# Side-chain substitutions in a nanobody against a peptidylprolyl isomerase

The target is a peptidylprolyl isomerase from Cyanophyceae.

Target sequence: MAASPPFIVINGQQQLSLAQAVRYLQAAGKLDEMIGEILRQFVLDQALGDRAAGQPTGAAVEAAIAHFRQQADLTDPLAFQTWLESQGLDAEALQTQTQRELQLRQLRDRLTEPHLSQYFIERKLDLDQVVLSRLAVGDRDLAEELYQQLLEGASFETLAQDYSQTGDRLFNGMLGLLSRGSLPDALRAAVDAATPGDVLPPLFIEQENLWCVFRLDRVLPATLDHPEVLETLRNELFDQWIMRQLDGLDIEVLVGE

Starting nanobody, numbered sequentially along the chain: QVQLVESGGGLVQPGGSLRLSCAASGFTFSKYGMIWVRQAPGKGPEWIAYISDKGPEYRDDSTKGRFTISRDNAKNTLYLQMTSLKPEDTALYYCARLGGVYDVGYYRGPGTQVTVSS

Computed backbone of the complex, before any changes:
């Protein structure tokens, strides 16, 4: 049989075949990751073949390439040609790759559309965000005293700096942006019943062994109208669909010699 | 060891621009929300902007849209693009790693000085 062509040439002299490269990946514990991506691409090609009605127009492909060139600062023809060569591509390969990407986006949107509203409802707990501040002390009675002072108009920021035992005291008690789903159940219930600006009654955070007085600073509800949320949900659903296709495959990996 | 190291500060004239960077190491950067905070002499810390681990960014309106936070998870780097700088923007700027309710620790860098003066 003819010798395998080189896959990598090192210093213009040393050559690695594809089989040797695969054995290196196996020795490094990286082969499973590579096989996973190969199988993902296989599943996507099968799905495109099964649903090959309607293709992006040549104008749509050209517009997508032009947009990419602007975003990547590759509008200069020499810079673009150099970039193509660095990727191992020519213009025809880029056009074919871009057409495939547009087809995959259409497939994703079509497959996910019937499920978006329900999936958003399921994800809303994690997608909703709140901004919290905290004052944490070790003693319950002190926490109750400070809570009462806050209800009477004391400065949350001053009390956090003076009394709080956690590092956020250096930032006026700011915890920052937190997912509603990440909150302990008792805190989430209190937050859900509160209005921005409210100081919440003391809660014991067992994992930290601290009594905490929280302030709800802002509520940032997720909406399906936000393009970033929509894209995130479409991608998550599409990845789930891909994983279900992969789970249906009977795979045998044969590492050659 | 969690480390955050800011850079990009300096002296700039009013109306100028600066881009601050925060190099992170010692933790999985992509799993944490990050903030930029500033502290002027004699004042308490002030939140400027924050960005979640999943990409959404939020700014406090006190900068009136002049500051933009971003992150590059591949480079473990947080950025603050500042434009139309004013003398009242003079402060020590530092980044911090956001924790959750269960995190008693807060990690910040030593900061980078921004001075806006003619």
């Amino acid at each position: 049989m003819a010798a395998s062509p080189p896959f990598i040439v090192i210093n213009g002299q040393q050559q690695l075949s594809l089989a040797q490269a695969v054995r290196y990946l196996q020795a490094a514990g990286k082969l499973d990751e590579m096989i996973g991506e190969i199988l993902r691409q296989f599943v996507l090609d099968q799905a495109l073949g099964d649903r090959a009605a309607g293709q992006p127009t040549g104008a749509a492909v050209e517009a997508a390439i032009a947009h990419f060139r602007q975003q990547a600062d590759l509008t200069d023809p020499l810079a673009f040609q150099t970039w193509l060569e660095s990727q191992g591509l020519d213009a025809e390969a880029l056009q074919t790759q871009t057409q495939r990407e547009l087809q995959l986006r259409q497939l994703r949107d079509r497959l996910t559309e019937p499920h978006l509203s329900q999936y958003f409802i399921e994800r809303k707990l994690d997608l909703d965000q709140v901004v919290l501040s905290r004052l944490a002390v070790g003693d319950r009675d002190l926490a109750e005293e400070l809570y009462q002072q806050l209800l009477e108009g004391a400065s949350f920021e001053t009390l956090a700096q003076d009394y709080s035992q956690t590092g956020d005291r250096l930032f006026n008690g700011m915890l920052g942006l937190l997912s509603r789903g990440s909150l302990p159940d008792a805190l989430r219930a209190a937050v859900d019943a509160a209005t921005p600006g409210d100081v919440l009654p003391p809660l014991f955070i067992e994992q930290e062994n601290l009594w905490c007085v929280f302030r709800l600073d802002r509520v940032l509800p997720a909406t399906l109208d936000h393009p970033e949320v929509l894209e995130t949900l479409r991608n998550e659903l599409f990845d789930q669909w891909i994983m279900r296709q992969l789970d249906g495959l009977d795979i045998e990996v044969l590492v050659g010699e | 060891q969690v480390q955050l190291v800011e850079s990009g500060g300096g002296l700039v004239q009013p109306g100028g621009s600066l881009r601050l960077s925060c190099a992170a190491s010692g933790f999985t950067f992509s799993k944490y929300g990050m903030i930029w905070v500033r502290q002027a002499p004699g004042k308490g810390p002030e939140w400027i902007a924050y960005i979640s681990d999943k990409g959404p960014e939020y700014r406090d309106d006190s900068t009136k849209g002049r500051f933009t936070i971003s992150r590059d998870n591949a480079k473990n780097t947080l950025y603050l693009q500042m434009t139309s700088l004013k003398p009242e923007d003079t402060a020590l700027y530092y980044c911090a790693r956001l924790g959750g309710v269960y995190d008693v620790g807060y990690y910040r860098g030593p900061g980078t000085q921004v001075t806006v003066s003619s």

All structures and binding outcomes here are computed predictions, not measurements.

## 1. Tyr106Glu

Relative to the starting design, our first reference, Tyr106Glu is predicted to bind better. In the binder's CDR3 loop, Tyr106 lies against target Gly167, Asp168 and Phe171. Glutamate keeps Gly167 and exchanges the other two for Leu170, while binder Tyr58 loses contact with target Leu220.

A smaller, charged side chain may suit this spot, but no salt bridge appears, and the contacts do not clearly explain the gain. This candidate becomes the reference.

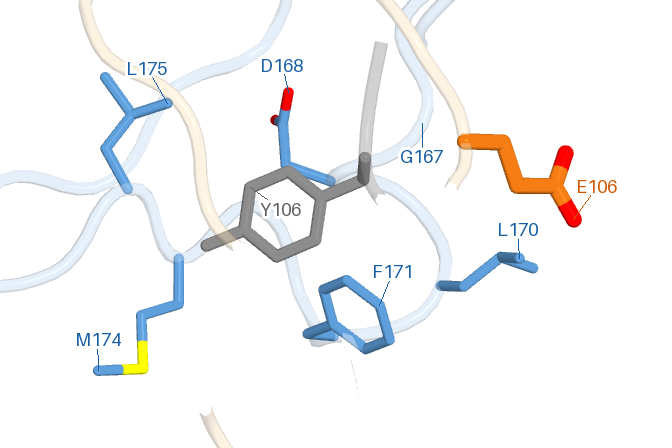
Tyr106Glu near target Gly167, Asp168, Leu170 and Phe171, with the old side chain gray, the new one orange and target residues blue. These views use one predicted model apiece and draw its polar contacts as dashes; only those that persist from model to model count as bonds in the text.

## 2. Val101Trp

With Val101Trp, binding is expected to fall far below that of the reference. Val101, in CDR3, nestles against target Pro184, Ile205 and Phe214, and its backbone hydrogen-bonds to target Arg134.

The tryptophan candidate cannot be placed reliably on the target. A reasonable inference is that this hydrophobic patch has room for a compact valine but not for a bulky indole. Val101 stays.

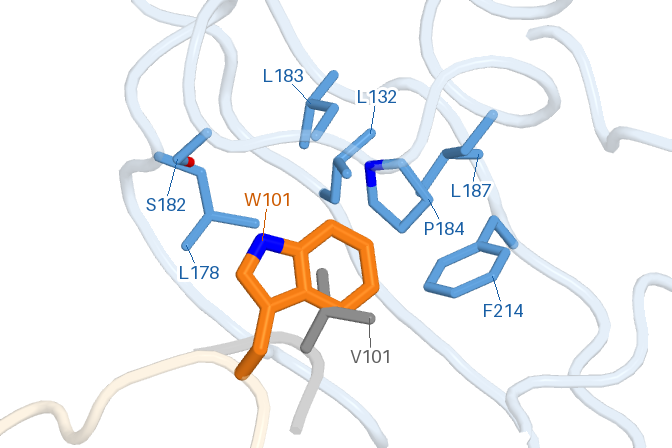
Val101Trp with target Leu183, Pro184, Leu187 and Phe214.

## 3. Glu106Phe

The prediction for Glu106Phe is a loss of binding. The substitution replaces the CDR3 glutamate that touches target Gly167 and Leu170, and it yields no trustworthy bound structure from which to read new contacts.

Both phenylalanine and tyrosine rank below glutamate, which suggests that an aromatic ring is a poorer match here despite the hydrophobic target residues nearby. The reference keeps Glu106.

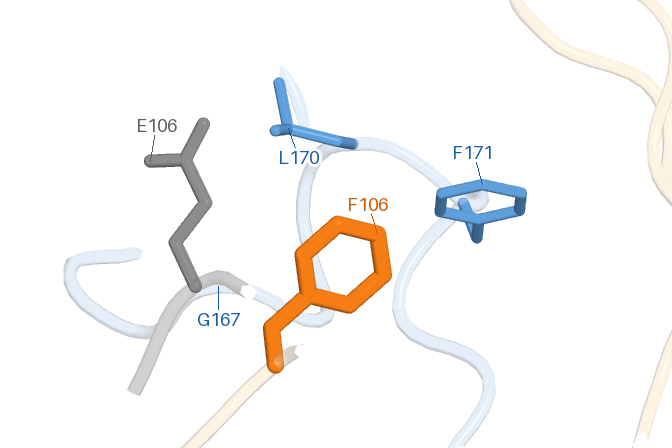
Glu106Phe beside target Gly167, Leu170 and Phe171.

## 4. Tyr102Asp

In short, Tyr102Asp is predicted to bind far worse. The tyrosine, also in CDR3, rests on target Pro184, Ile205 and Gln207. With aspartate, the arrangement of the complex is uncertain.

One possible cause is the new charge: a carboxylate is costly to strip of water beside nonpolar residues, and nearby target Glu208 could repel it. The substitution is dropped.

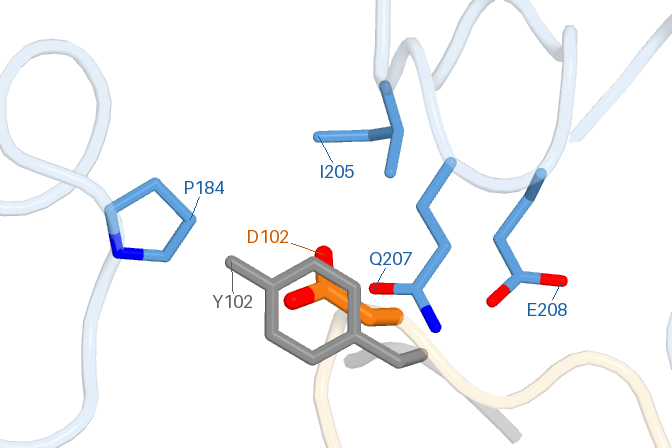
Tyr102Asp with target Pro184, Ile205, Gln207 and Glu208.

## 5. Gly100Trp

Carrying Gly100Trp, the binder forms a modelled interaction much weaker than that of the reference. Gly100 in CDR3 only grazes target Arg134, Leu175 and Leu178, and no dependable placement emerges for the tryptophan candidate.

Sparse contact need not mean usable space. Tryptophan may crowd the target, or the loop may need backbone angles that glycine adopts most easily. Gly100 is retained.

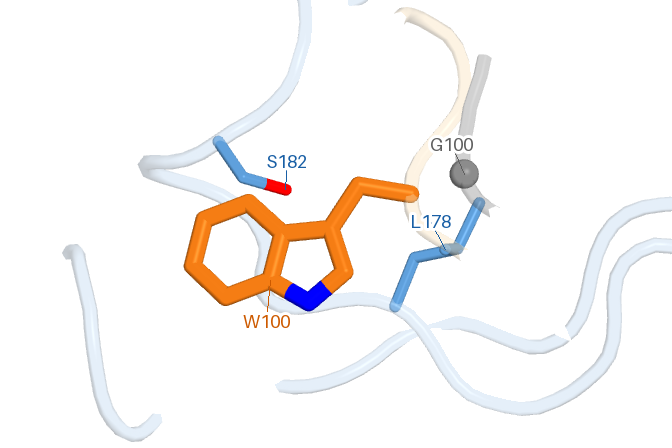
Gly100Trp near target Leu178 and Ser182.

## 6. Glu106Gln

Compared with the reference, Glu106Gln is predicted to bind worse. Where glutamate meets target Gly167 and Leu170, glutamine meets Gly167, Asp168 and Phe171, the same partners the starting tyrosine has.

Glutamine is about the size of glutamate but neutral, so smaller size alone seems not to account for glutamate's advantage. The negative charge may matter, perhaps by steering the side chain away from target Asp168 and toward Leu170. Glu106 stays.

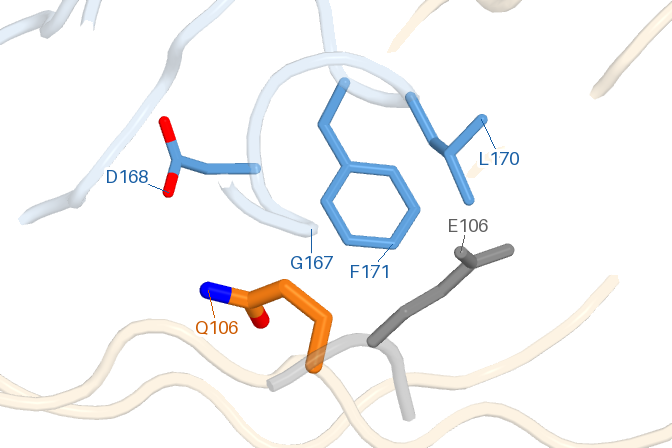
Glu106Gln alongside target Gly167, Asp168, Leu170 and Phe171.

## 7. Leu98Val

Once Leu98Val is introduced, binding is expected to increase over the reference. Near the start of CDR3, leucine contacts target Phe171. Valine holds that contact and adds target Leu175, while binder framework residue Pro45 gains contact with target Leu170.

Valine is shorter and branches closer to the backbone, a shape that plausibly fits against both hydrophobic neighbours at once. The new reference carries Leu98Val + Tyr106Glu.

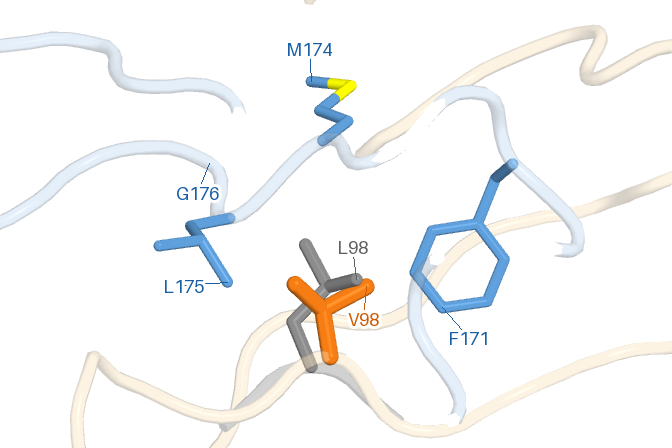
Leu98Val with target Phe171, Met174, Leu175 and Gly176.

## 8. Val98Pro

The computed verdict on Val98Pro is a loss. Proline keeps target Leu175 but gives up Phe171. Elsewhere, binder Arg108 picks up contact with Phe171, and binder Tyr50 loses its hydrogen bond to the backbone of target Leu177.

Proline is close to valine in size, but its ring constrains the main chain. That may shift the binder enough to cost more than the new arginine contact repays. Val98 remains.

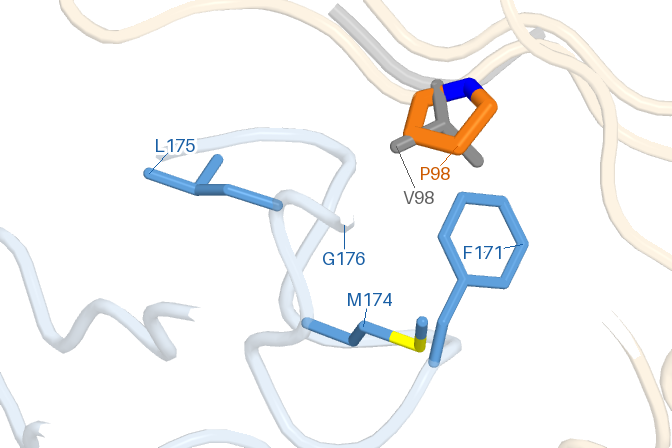
Val98Pro near target Phe171, Met174, Leu175 and Gly176.

## 9. Val98Phe

For Val98Phe, the expectation is much worse binding. Phenylalanine lies against target Leu175 and Gly176 instead of Phe171 and Leu175, and binder Tyr50 no longer touches Gly176.

The ring appears too large for the space valine occupies, and it may disturb the neighbouring CDR2 contact. Added hydrophobic surface is of little use when the shape does not fit. The reference is unchanged.

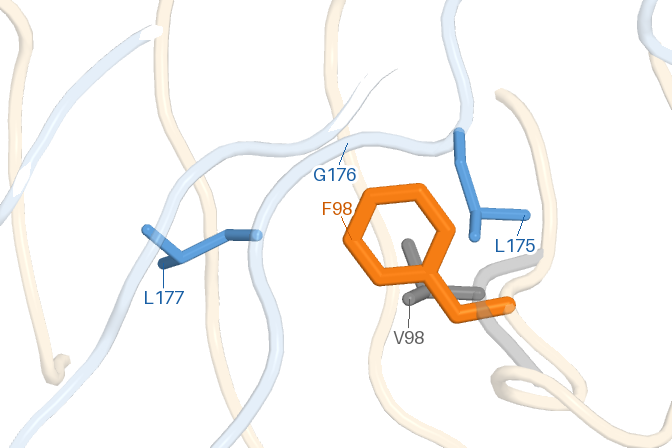
Val98Phe with target Leu175, Gly176 and Leu177, the old binder superimposed on the new pose.

## 10. Tyr58Leu

With Tyr58Leu, the binder makes a stronger predicted interaction than the reference does. Tyr58, in CDR2, only brushes target Met174 and Arg218. Leucine settles against target Val131, Met174, Gly176 and Leu177.

This surface is largely nonpolar, and a branched aliphatic side chain probably follows it more closely than a flat ring with a polar tip. The reference now carries Tyr58Leu + Leu98Val + Tyr106Glu.

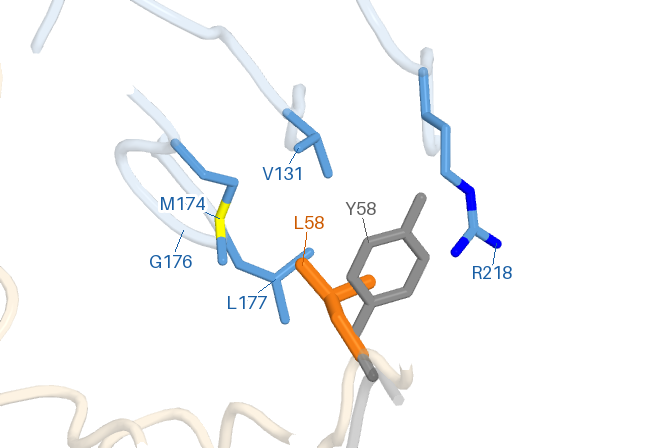
Tyr58Leu among target Val131, Met174, Gly176, Leu177 and Arg218.

## 11. Asp103Pro

Relative to the reference, Asp103Pro is predicted to bind far worse. Asp103 in CDR3 uses its backbone to hydrogen-bond with target Arg134. The proline candidate has no convincing docked arrangement, so its contacts are unknown.

Proline restricts backbone angles and removes the amide hydrogen, and either effect could distort the loop that presents this bond. Loss of the acidic side chain may also contribute. Asp103 is kept.

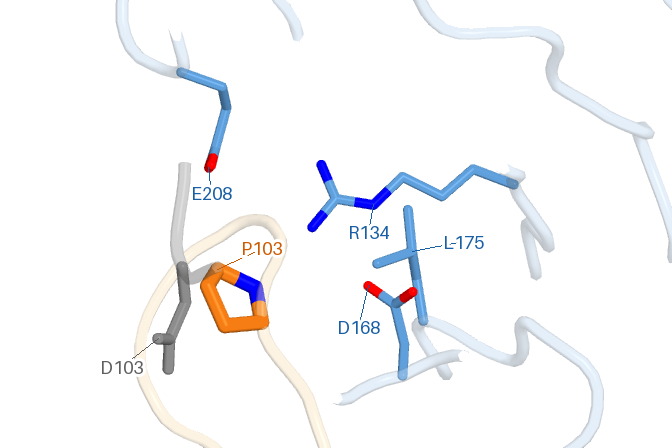
Asp103Pro with target Arg134, Asp168, Leu175 and Glu208.

## 12. Val98Ile

With Val98Ile, binding is expected to stay about level with the reference. Isoleucine touches target Phe171 and Leu175 just as valine does, although binder Arg108 loses contact with target Leu170.

Both side chains are hydrophobic and beta-branched, which supports the idea that this shape serves to engage the two target residues together. The extra carbon brings no evident benefit, and the reference keeps valine.

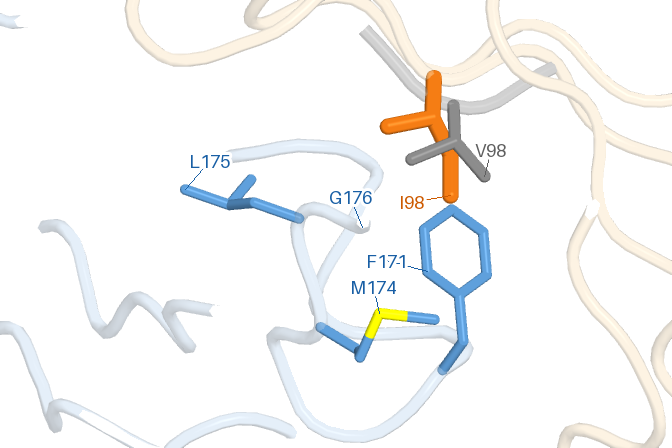
Val98Ile beside target Phe171, Met174, Leu175 and Gly176.

## 13. Tyr102Thr

The binding prediction for Tyr102Thr is essentially no change. Threonine gives up the tyrosine's contacts with target Pro184, Ile205 and Gln207 and only skims target Glu208.

The contacts do not explain why this costs so little. The ring is apparently dispensable, so the large penalty for aspartate more likely comes from its charge than from lost packing. Tyr102 stays in the reference.

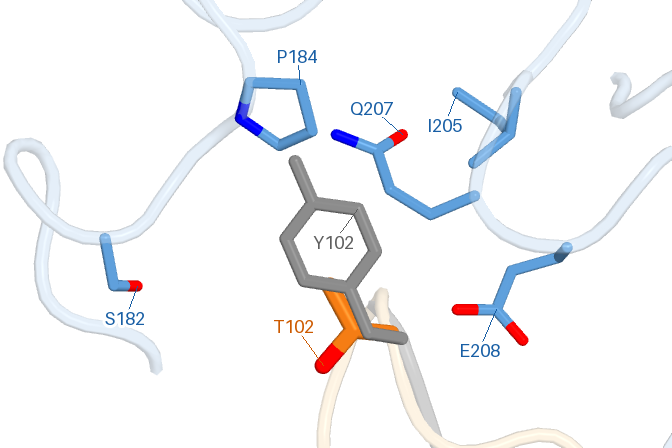
Tyr102Thr near target Pro184, Ile205, Gln207 and Glu208.

## 14. Val98Glu

Put briefly, Val98Glu is expected to bind worse. Glutamate loses valine's contact with target Phe171 and makes only glancing contact with Leu175.

A flexible, charged side chain is probably a poor partner for these two nonpolar residues, since it favors water over their surfaces. The substitution is not carried forward.

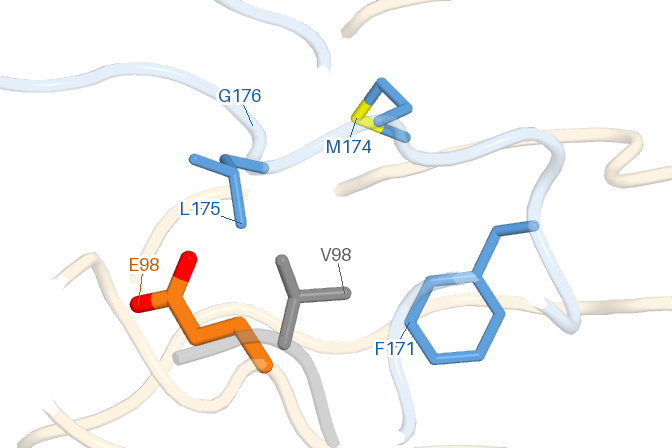
Val98Glu with target Phe171, Met174, Leu175 and Gly176.

## The best design and what the target favors

The top-ranked design carries Tyr58Leu + Leu98Val + Tyr106Glu. It is predicted to bind far better than the starting nanobody, with moderate confidence in the modelled interface.

Its sequence: QVQLVESGGGLVQPGGSLRLSCAASGFTFSKYGMIWVRQAPGKGPEWIAYISDKGPELRDDSTKGRFTISRDNAKNTLYLQMTSLKPEDTALYYCARVGGVYDVGEYRGPGTQVTVSS

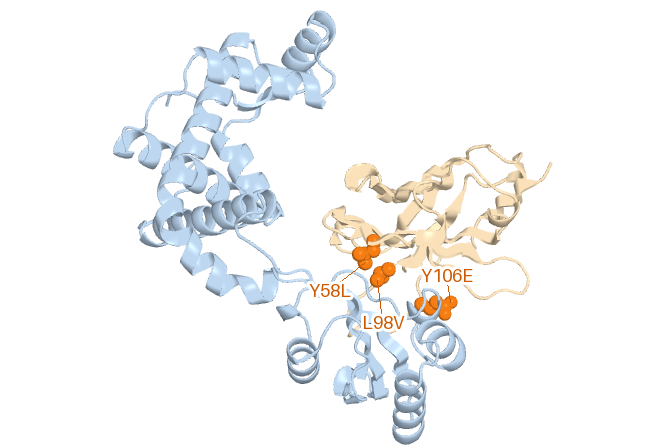
The whole complex, with the target pale blue, the binder pale orange and the side chains of Tyr58Leu + Leu98Val + Tyr106Glu as orange spheres.

The predictions favor close hydrophobic packing along the target stretch from Leu170 to Leu177. Binder Ile35, Val37, Trp47, Ala96 and Val98 gather around target Phe171, while binder Tyr50 and Leu58 cover target Met174, Gly176 and Leu177. Binder position 98 does best with valine or isoleucine, which reach both Phe171 and Leu175, and position 58 prefers leucine to tyrosine. Beside target Gly167 and Leu170, position 106 favors glutamate over glutamine or either aromatic residue tried.

In the middle of CDR3, the predictions favor keeping glycine at 100, a compact valine at 101 and aspartate at 103. The backbones of 101 and 103 hydrogen-bond to target Arg134, and that of binder Val104, untested here, pairs with the backbone of target Gly167. Position 102 accepts tyrosine or threonine.

The binder substitutions to avoid, by these predictions, are large aromatics at 98, 100 and 101, proline at 98 and 103, and acidic side chains at 98 and 102.